User: The target is alpha-copaene synthase from Lamiales: MKELVRYYFAEAKWRHEKHKPTTEEYIRVATMSCGYTSLIIISFLGMGNVATKEAFDWVLSQPDMVSASLIICRLTDDIVGHEFERKREHIPSSIECYTEEHNVSKRDAMYEFNNRIQGAWKDMNEGFLKPTKIPVPLLYRIFNFTRVIEVMYSKGDWYTHVGPEMQSFIKQLLIDPIPIP

The starting design is a 71-residue minibinder: HLERTIRVRRDEDGNVIVEVRLGDDEMTLVLPPEFGMLAAAILNGYAPGARTIRDENGRPEVEITLDPEHH

Here is the predicted structure of the unmutated complex.
Amino acid sequence: MKELVRYYFAEAKWRHEKHKPTTEEYIRVATMSCGYTSLIIISFLGMGNVATKEAFDWVLSQPDMVSASLIICRLTDDIVGHEFERKREHIPSSIECYTEEHNVSKRDAMYEFNNRIQGAWKDMNEGFLKPTKIPVPLLYRIFNFTRVIEVMYSKGDWYTHVGPEMQSFIKQLLIDPIPIP
Amino acid sequence: HLERTIRVRRDEDGNVIVEVRLGDDEMTLVLPPEFGMLAAAILNGYAPGARTIRDENGRPEVEITLDPEHH
Repeated sequence: MKELVRYYFAEAKWRHEKHKPTTEEYIRVATMSCGYTSLIIISFLGMGNVATKEAFDWVLSQPDMVSASLIICRLTDDIVGHEFERKREHIPSSIECYTEEHNVSKRDAMYEFNNRIQGAWKDMNEGFLKPTKIPVPLLYRIFNFTRVIEVMYSKGDWYTHVGPEMQSFIKQLLIDPIPIP
Repeated sequence: HLERTIRVRRDEDGNVIVEVRLGDDEMTLVLPPEFGMLAAAILNGYAPGARTIRDENGRPEVEITLDPEHH
């Protein structure tokens, strides 16, 4: 029998179960449930023989570089979403978890999360230290994916409109061949 | 060289389902609806081998066959 591997990302159900998670519990589940790992895998699929089964298995094992990417993507979403979505009151985020858990202001939470993003970028850069577990071109795909997500969130409306400028940016970073020595 | 076939569809809740065949192995990726545009943009970059097919229920599905000797 051939091995069938299925990856499902489930939404956090804290609201439904009335469980009040710690900030770390929330972030851990949110990074796993929001589909970023699946997008990284999709960005590997066009890399041909460079993207081996071993490389896909490595991504799915949640190495530090992948975890750093997920943290950057998720916390950036929560920070940007807080500026636009908090006024809608029905979408809890890591910011709300942090302020409630630590009894601090939302400004304090955003400062903490920006520091975590900076630390995650350092972890991302450390993933390039040789010897690497998978070929460097694939590591650049993860790095570039993270940059695309940051840019998309800075525009505030990326998931409903992907215009020509953003399509060109995606092409340059995620589709075009990575120059390799 | 592993042949790579990618099939993309939406389920009834609007999630993007990406089925990937890597030779004898298969993986299924589930993405929430808001990632559909980004997934499509990335997969569209691979599109020279893409075709639209119908699944067993008649729902549209995009199939992409990637030639491992041609990148």

How does it sit on the target?

Advisor: The structures and binding effects here are computed, not measured, and may be mistaken. The binder lays a sheet and a helix over a largely hydrophobic, helical surface. On its third strand, Met27, Leu29 and Leu31 cover target residues including Phe56, Ile41 and Leu39. Binder Phe35, in a loop, reaches the target's Tyr36 and Trp158. Along the binder's helix, Leu38 meets target Met152 and Ile170, Ile42 and Leu43 meet the target's own Ile42, and Tyr46 lies over target Leu45 and Gly46.

User: Would the binder be predicted to bind better or worse after V30T+L31V?

Advisor: Better, making this the current lead. On the third strand, Val30 only grazes the target, whereas Thr30 makes a backbone hydrogen bond to target Ser38. The shorter Val31 keeps target Leu39 but gives up packing against Gly35 and Ser38. The strand may settle more snugly, though neither change can be credited alone.

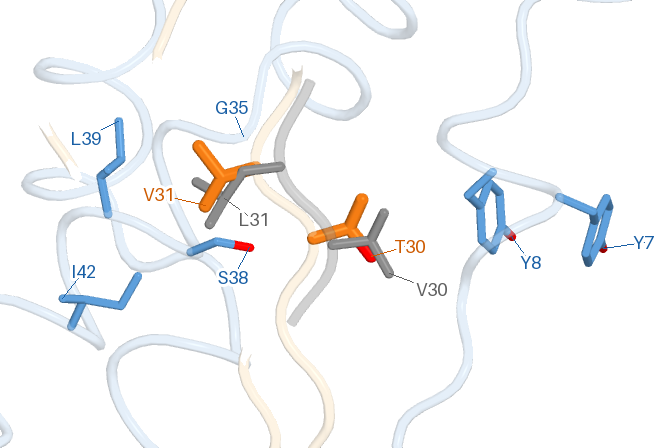
V30T+L31V, with old side chains in gray, new ones in orange, and target residues including Ser38 and Leu39 in blue. Dashes in these pictures mark polar contacts in a single prediction; the description keeps to bonds found in a majority of the models.

User: Good or bad for predicted binding: L43N?

Advisor: Very bad. Leu43 on the binder's helix rests against target Ile42, and with asparagine the binder has no reliable placement. A polar amide is probably a poor partner for that hydrocarbon side chain.

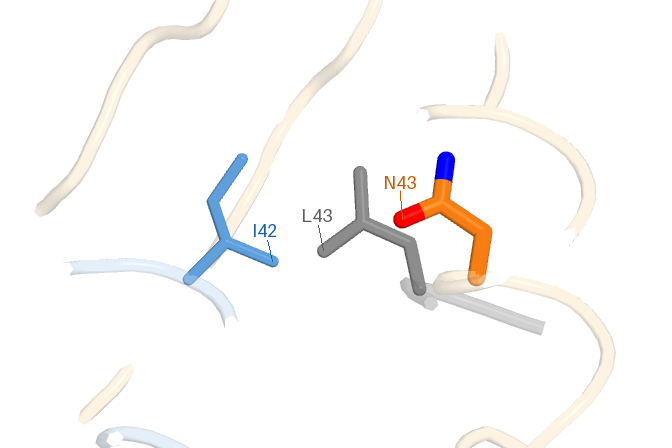
L43N beside target Ile42.

User: Up, down or flat: what is V31T expected to do to binding?

Advisor: Flat, so the current lead keeps Val31. Threonine has nearly the same branched shape and also touches target Leu39, suggesting that this strand position can accept a hydroxyl when the shape is preserved.

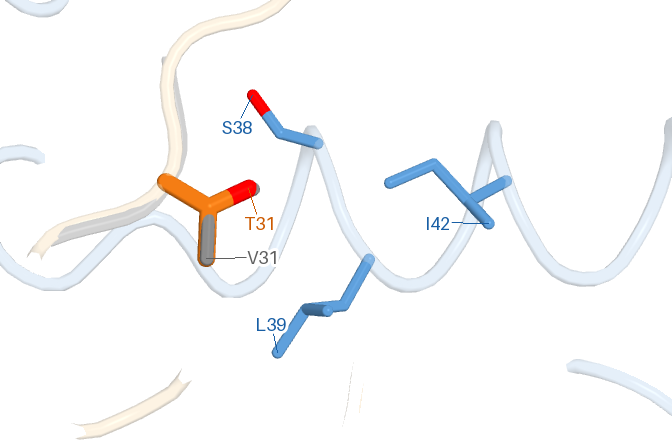
V31T near target Ser38, Leu39 and Ile42.

User: Should binding be better or worse after V31L+I42S?

Advisor: Much worse, by prediction, and the binding geometry becomes uncertain. The binder's Ile42 bridges target Ile42 and Leu174, a span that small, polar serine is unlikely to fill. Since Leu31 merely restores the starting residue beside target Leu39, serine is the likelier cause.

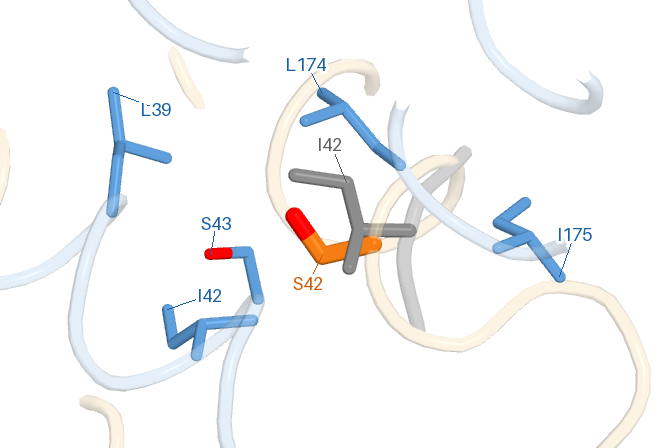
I42S, overlaid on the earlier pose, near target Ile42 and Leu174.

User: Is V31L+Y46W good or bad for modelled binding?

Advisor: Very bad. Tyr46 on the binder's helix covers target Leu45 and Gly46 and hydrogen bonds to the target backbone. Tryptophan is bulkier and lacks the hydroxyl, which may be why no convincing complex emerges, although the return to Leu31 could contribute.

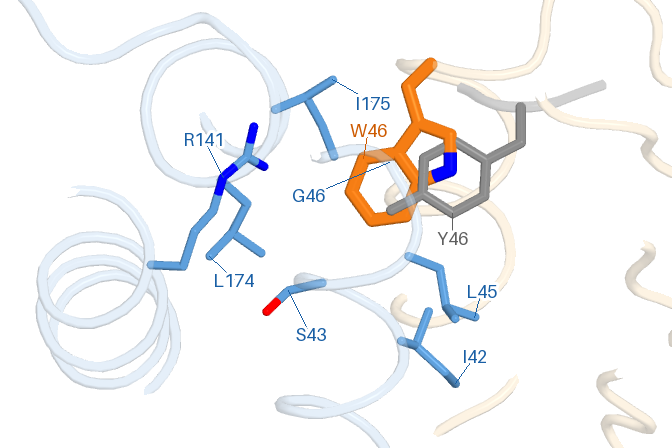
Y46W among target Ile42, Leu45, Gly46 and Ile175.

User: Does L29N send predicted binding up, down or nowhere?

Advisor: Far down. Leu29, in the binder's third strand, lies against target Ser38 and Ile41, and the variant cannot be placed with confidence. Burying asparagine there would probably strip water from its amide without supplying enough replacement hydrogen bonds.

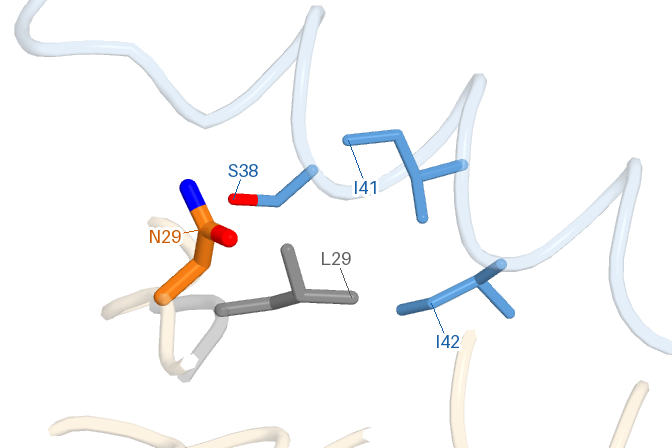
L29N, overlaid on the earlier pose, with target Ser38, Ile41 and Ile42.

User: Would the binder bind better or worse after A39K?

Advisor: Far worse, the prediction says. Ala39 on the binder's helix only brushes target Leu39, yet lysine leaves the binder without a clear position. A light contact need not mean spare room: a long, charged side chain probably fits poorly beside this nonpolar patch.

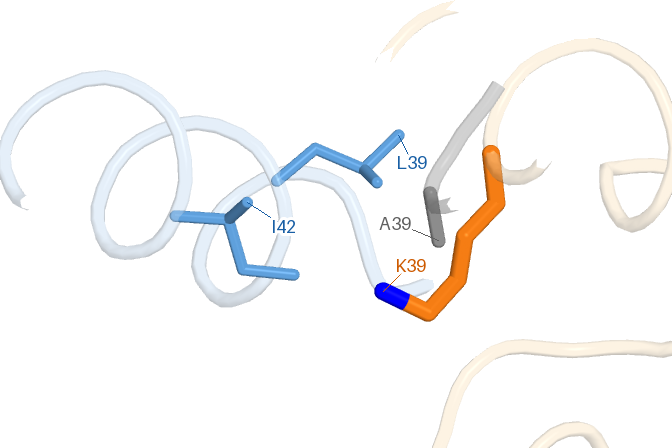
A39K beside target Leu39 and Ile42.

User: Good or bad for binding: M27L?

Advisor: Good, as modelled, and it joins the current lead. Met27 on the third strand touches target Ile41 and Phe56, while leucine here only skims target Leu60. Leucine stays hydrophobic and is less flexible, but the contacts do not explain the gain.

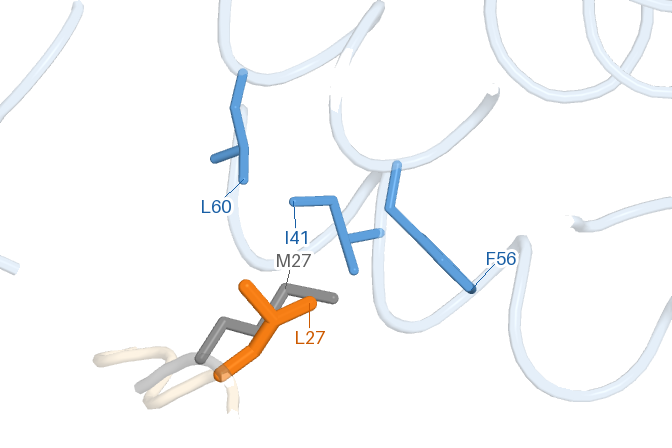
M27L with target Ile41, Phe56 and Leu60.

User: Up, down or flat: how does D67E affect computed binding?

Advisor: Up, so it is carried forward. Neither acidic residue holds a steady target contact from this binder loop. Elsewhere, binder Met37 gains target Thr160, and binder Tyr46 moves its hydrogen bonding from the backbone of target Ile42 and Gly46 to that of Leu174. Any benefit appears indirect.

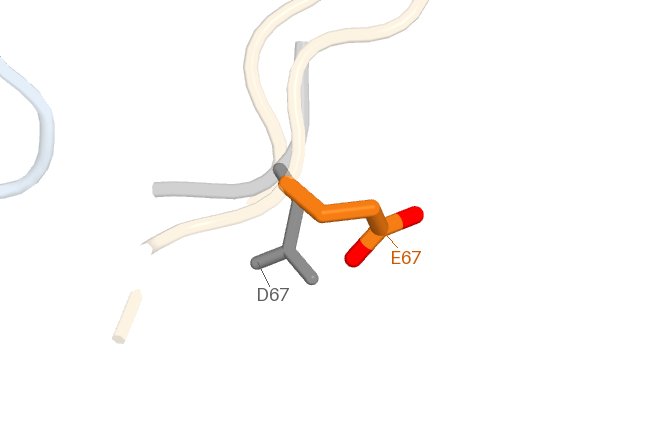
D67E, with no target residue close enough to draw.

User: Is binding expected to be better or worse after L38V?

Advisor: Worse. From the binder's helix, Leu38 reaches target Leu39, Met152 and Ile170, while valine retains only Met152. Both are hydrophobic, so this pocket seems to need leucine's length as well.

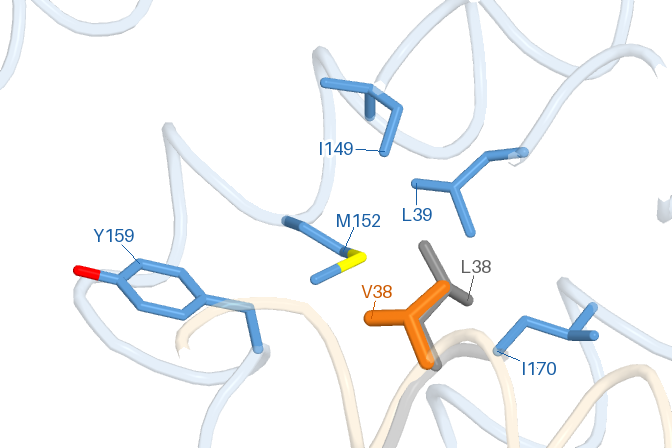
L38V facing target Leu39, Met152 and Ile170.

User: Is M37I+L38K+I42S predicted to be good or bad?

Advisor: Very bad. These changes alter the helix face that covers target Val162, Met152 and Leu174, and no dependable pose remains. Putting a charge at binder position 38 and a small polar group at 42 plausibly spoils the hydrophobic packing, but this step cannot apportion the blame.

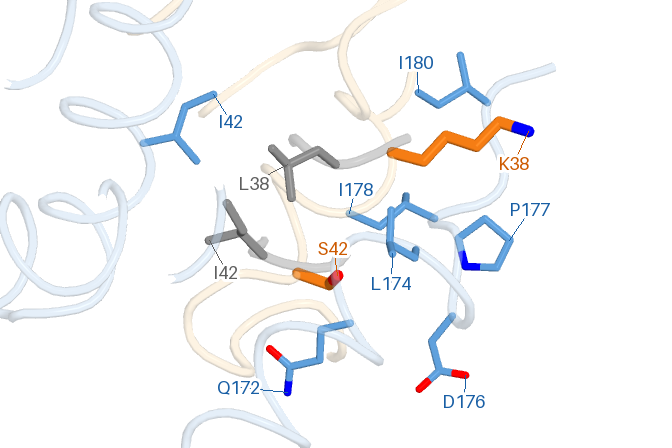
L38K and I42S, with target residues including Ile42 and Leu174.

User: Up, down or flat for R4K+L27S+T28V?

Advisor: Sharply down in predicted binding. On the first strand, Lys4 keeps arginine's hydrogen bond to the backbone of target Gly48, while binder position 28 stays marginal. Binder Leu27, which in the current lead does rest on target Ile41 and Phe56, becomes a serine bonded to the backbone of target Lys2. Losing that nonpolar cover is a plausible cause, though it is not isolated.

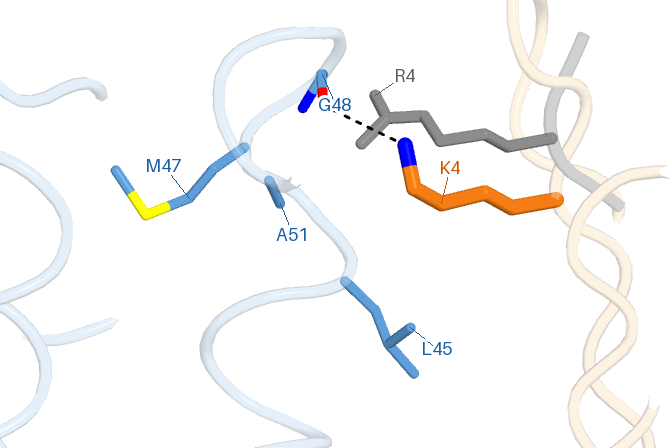
R4K near target Leu45, Gly48 and Ala51.

User: Would the binder bind better or worse after E19R+L38V?

Advisor: Worse, going by the prediction. Position 19, on the binder's second strand, has no lasting target contact with either charge. Val38 again loses target Ile170, and binder Leu27 slips off target Ile41 and Phe56. A new salt bridge from binder Asp25 to target Lys53 apparently does not compensate.

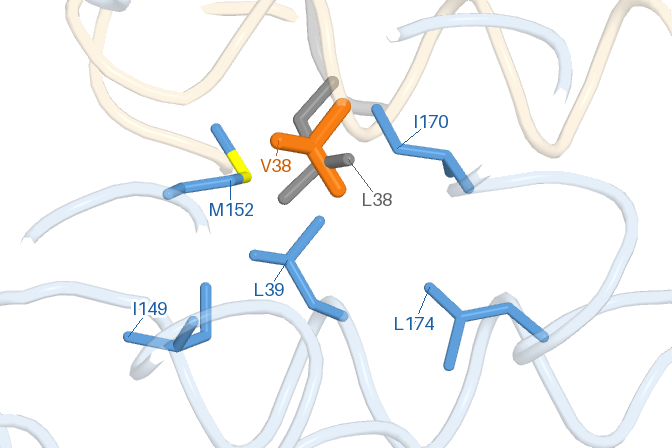
L38V among target Leu39, Met152 and Ile170.

User: Good or bad for computed binding: L38V+A47E?

Advisor: Very bad. Val38 holds only target Met152, and binder Leu27, Thr30 and Met37 also shed contacts. The drop exceeds that for L38V alone, suggesting an added cost from Glu47. That helix position has no steady target contact before or after, so the reason is unclear.

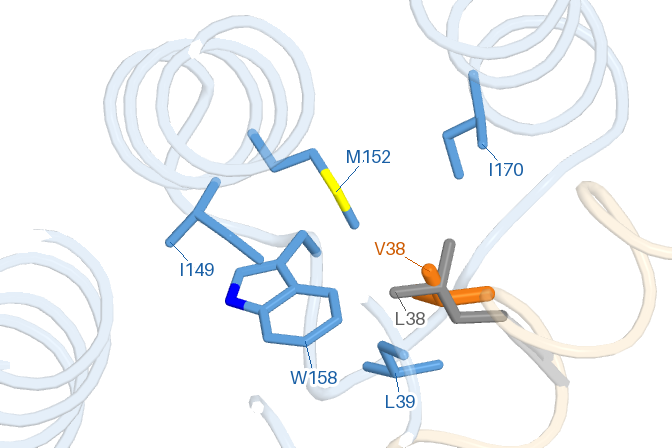
L38V with target Met152, Trp158 and Ile170.

User: Does expected binding go up, go down or stay flat with V20T+L22T+F35L?

Advisor: Up, and all three enter the current lead. On the second strand, Thr20 preserves the contact with target Leu45, while Thr22 lets go of target Lys53 and Phe56. In the loop, Leu35 keeps target Tyr36, Leu39 and Trp158 but loses Ile149 and Tyr153. An aromatic ring seems dispensable there, although these losses do not explain the improvement.

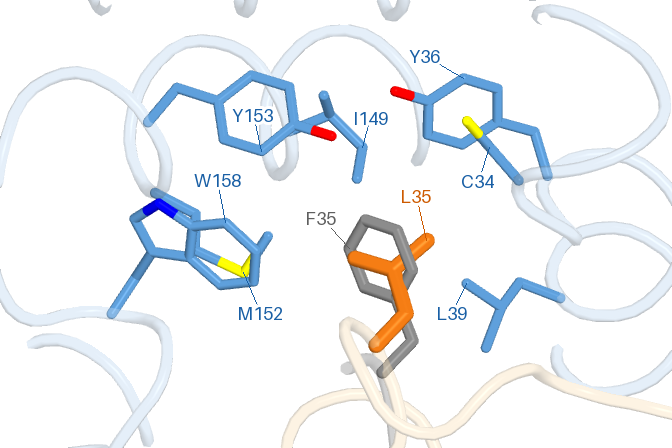
F35L near target Tyr36, Leu39, Tyr153 and Trp158.

User: Better or worse after P32D+M37H?

Advisor: Neither, predicted binding is similar, and the current lead stays. In the loop, Asp32 trades proline's contacts with target Tyr8 and Gly35 for a backbone hydrogen bond with Cys34. On the helix, His37 loses target Val162 but hydrogen bonds to the backbone of Tyr159 and Thr160. The polar gains may offset the lost packing.

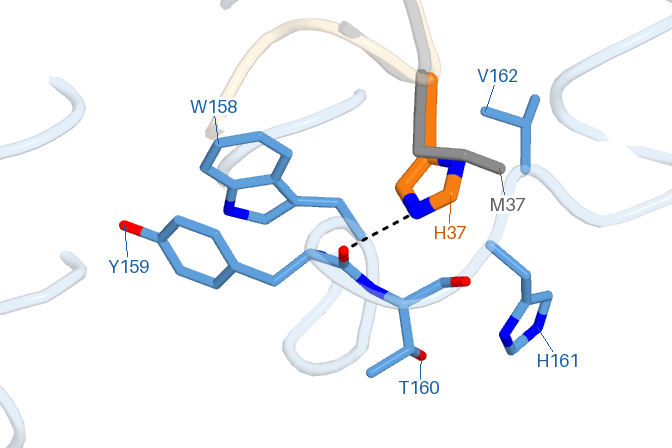
M37H beside target Tyr159, Thr160 and Val162.

User: Good or bad for binding: L27E+P32L+Y46F?

Advisor: Very bad, as predicted, with no trustworthy pose. Glu27 brings a charge to where leucine covers target Ile41 and Phe56. Leu32 removes a rigid proline beside target Cys34, and Phe46 lacks the hydroxyl that tyrosine can offer the target backbone. Any of these could matter.

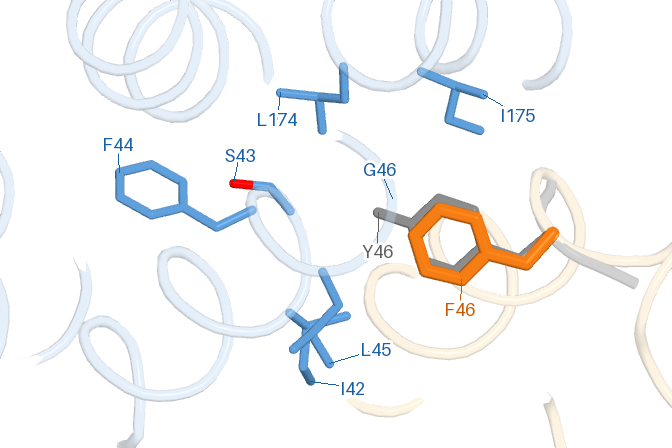
Y46F near target Ile42, Ser43, Leu45 and Gly46.

User: Up, down or flat: how does N15W+L38D+H70M affect modelled binding?

Advisor: Steeply down, and the binder's placement is unresolved. In the current lead, Asn15 on the second strand hardly reaches target Tyr8, and His70 in a loop has no stable contact. That makes Asp38 the main suspect, as it puts a short, charged group where leucine meets target Met152 and Ile170.

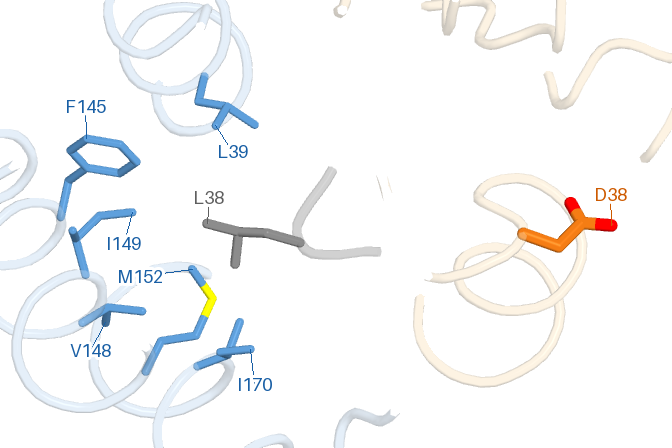
L38D, overlaid on the earlier pose, near target Ile149, Met152 and Ile170.

User: Which design is best overall?

Advisor: The one carrying V20T+L22T+M27L+V30T+L31V+F35L+D67E, which has a confidently modelled interface and is predicted to bind far better than the start: HLERTIRVRRDEDGNVIVETRTGDDELTLTVPPELGMLAAAILNGYAPGARTIRDENGRPEVEITLEPEHH

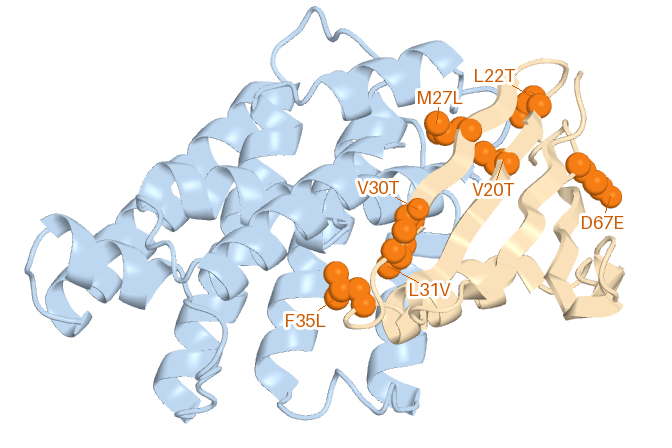
The final complex, with the target pale blue, the binder pale orange, and side chains that differ from the start as orange spheres.

User: What does this target want from a binder?

Advisor: The predictions favor a continuous, closely fitted hydrophobic face. On the binder's helix, that means Leu38 reaching target Met152 and Ile170, Ile42 and Leu43 against target Ile42, and a small Ala39. Binder Tyr46 adds a ring over target Leu45 and hydrogen bonds to the backbone, though its replacements appear only alongside other changes.

On the binder's third strand, they favor leucines at 27 and 29 over target Ile41, Thr30 beside target Ser38, and a compact, branched residue at 31. Leucine at binder position 35 appears sufficient against target Tyr36 and Trp158, and binder positions 32 and 37 can together accept polar residues that find backbone partners.

They disfavor shortening binder Leu38, placing lysine at 39, and introducing polar or charged groups at 29 and 43. Combined changes suggest the same caution at 27, 38 and 42.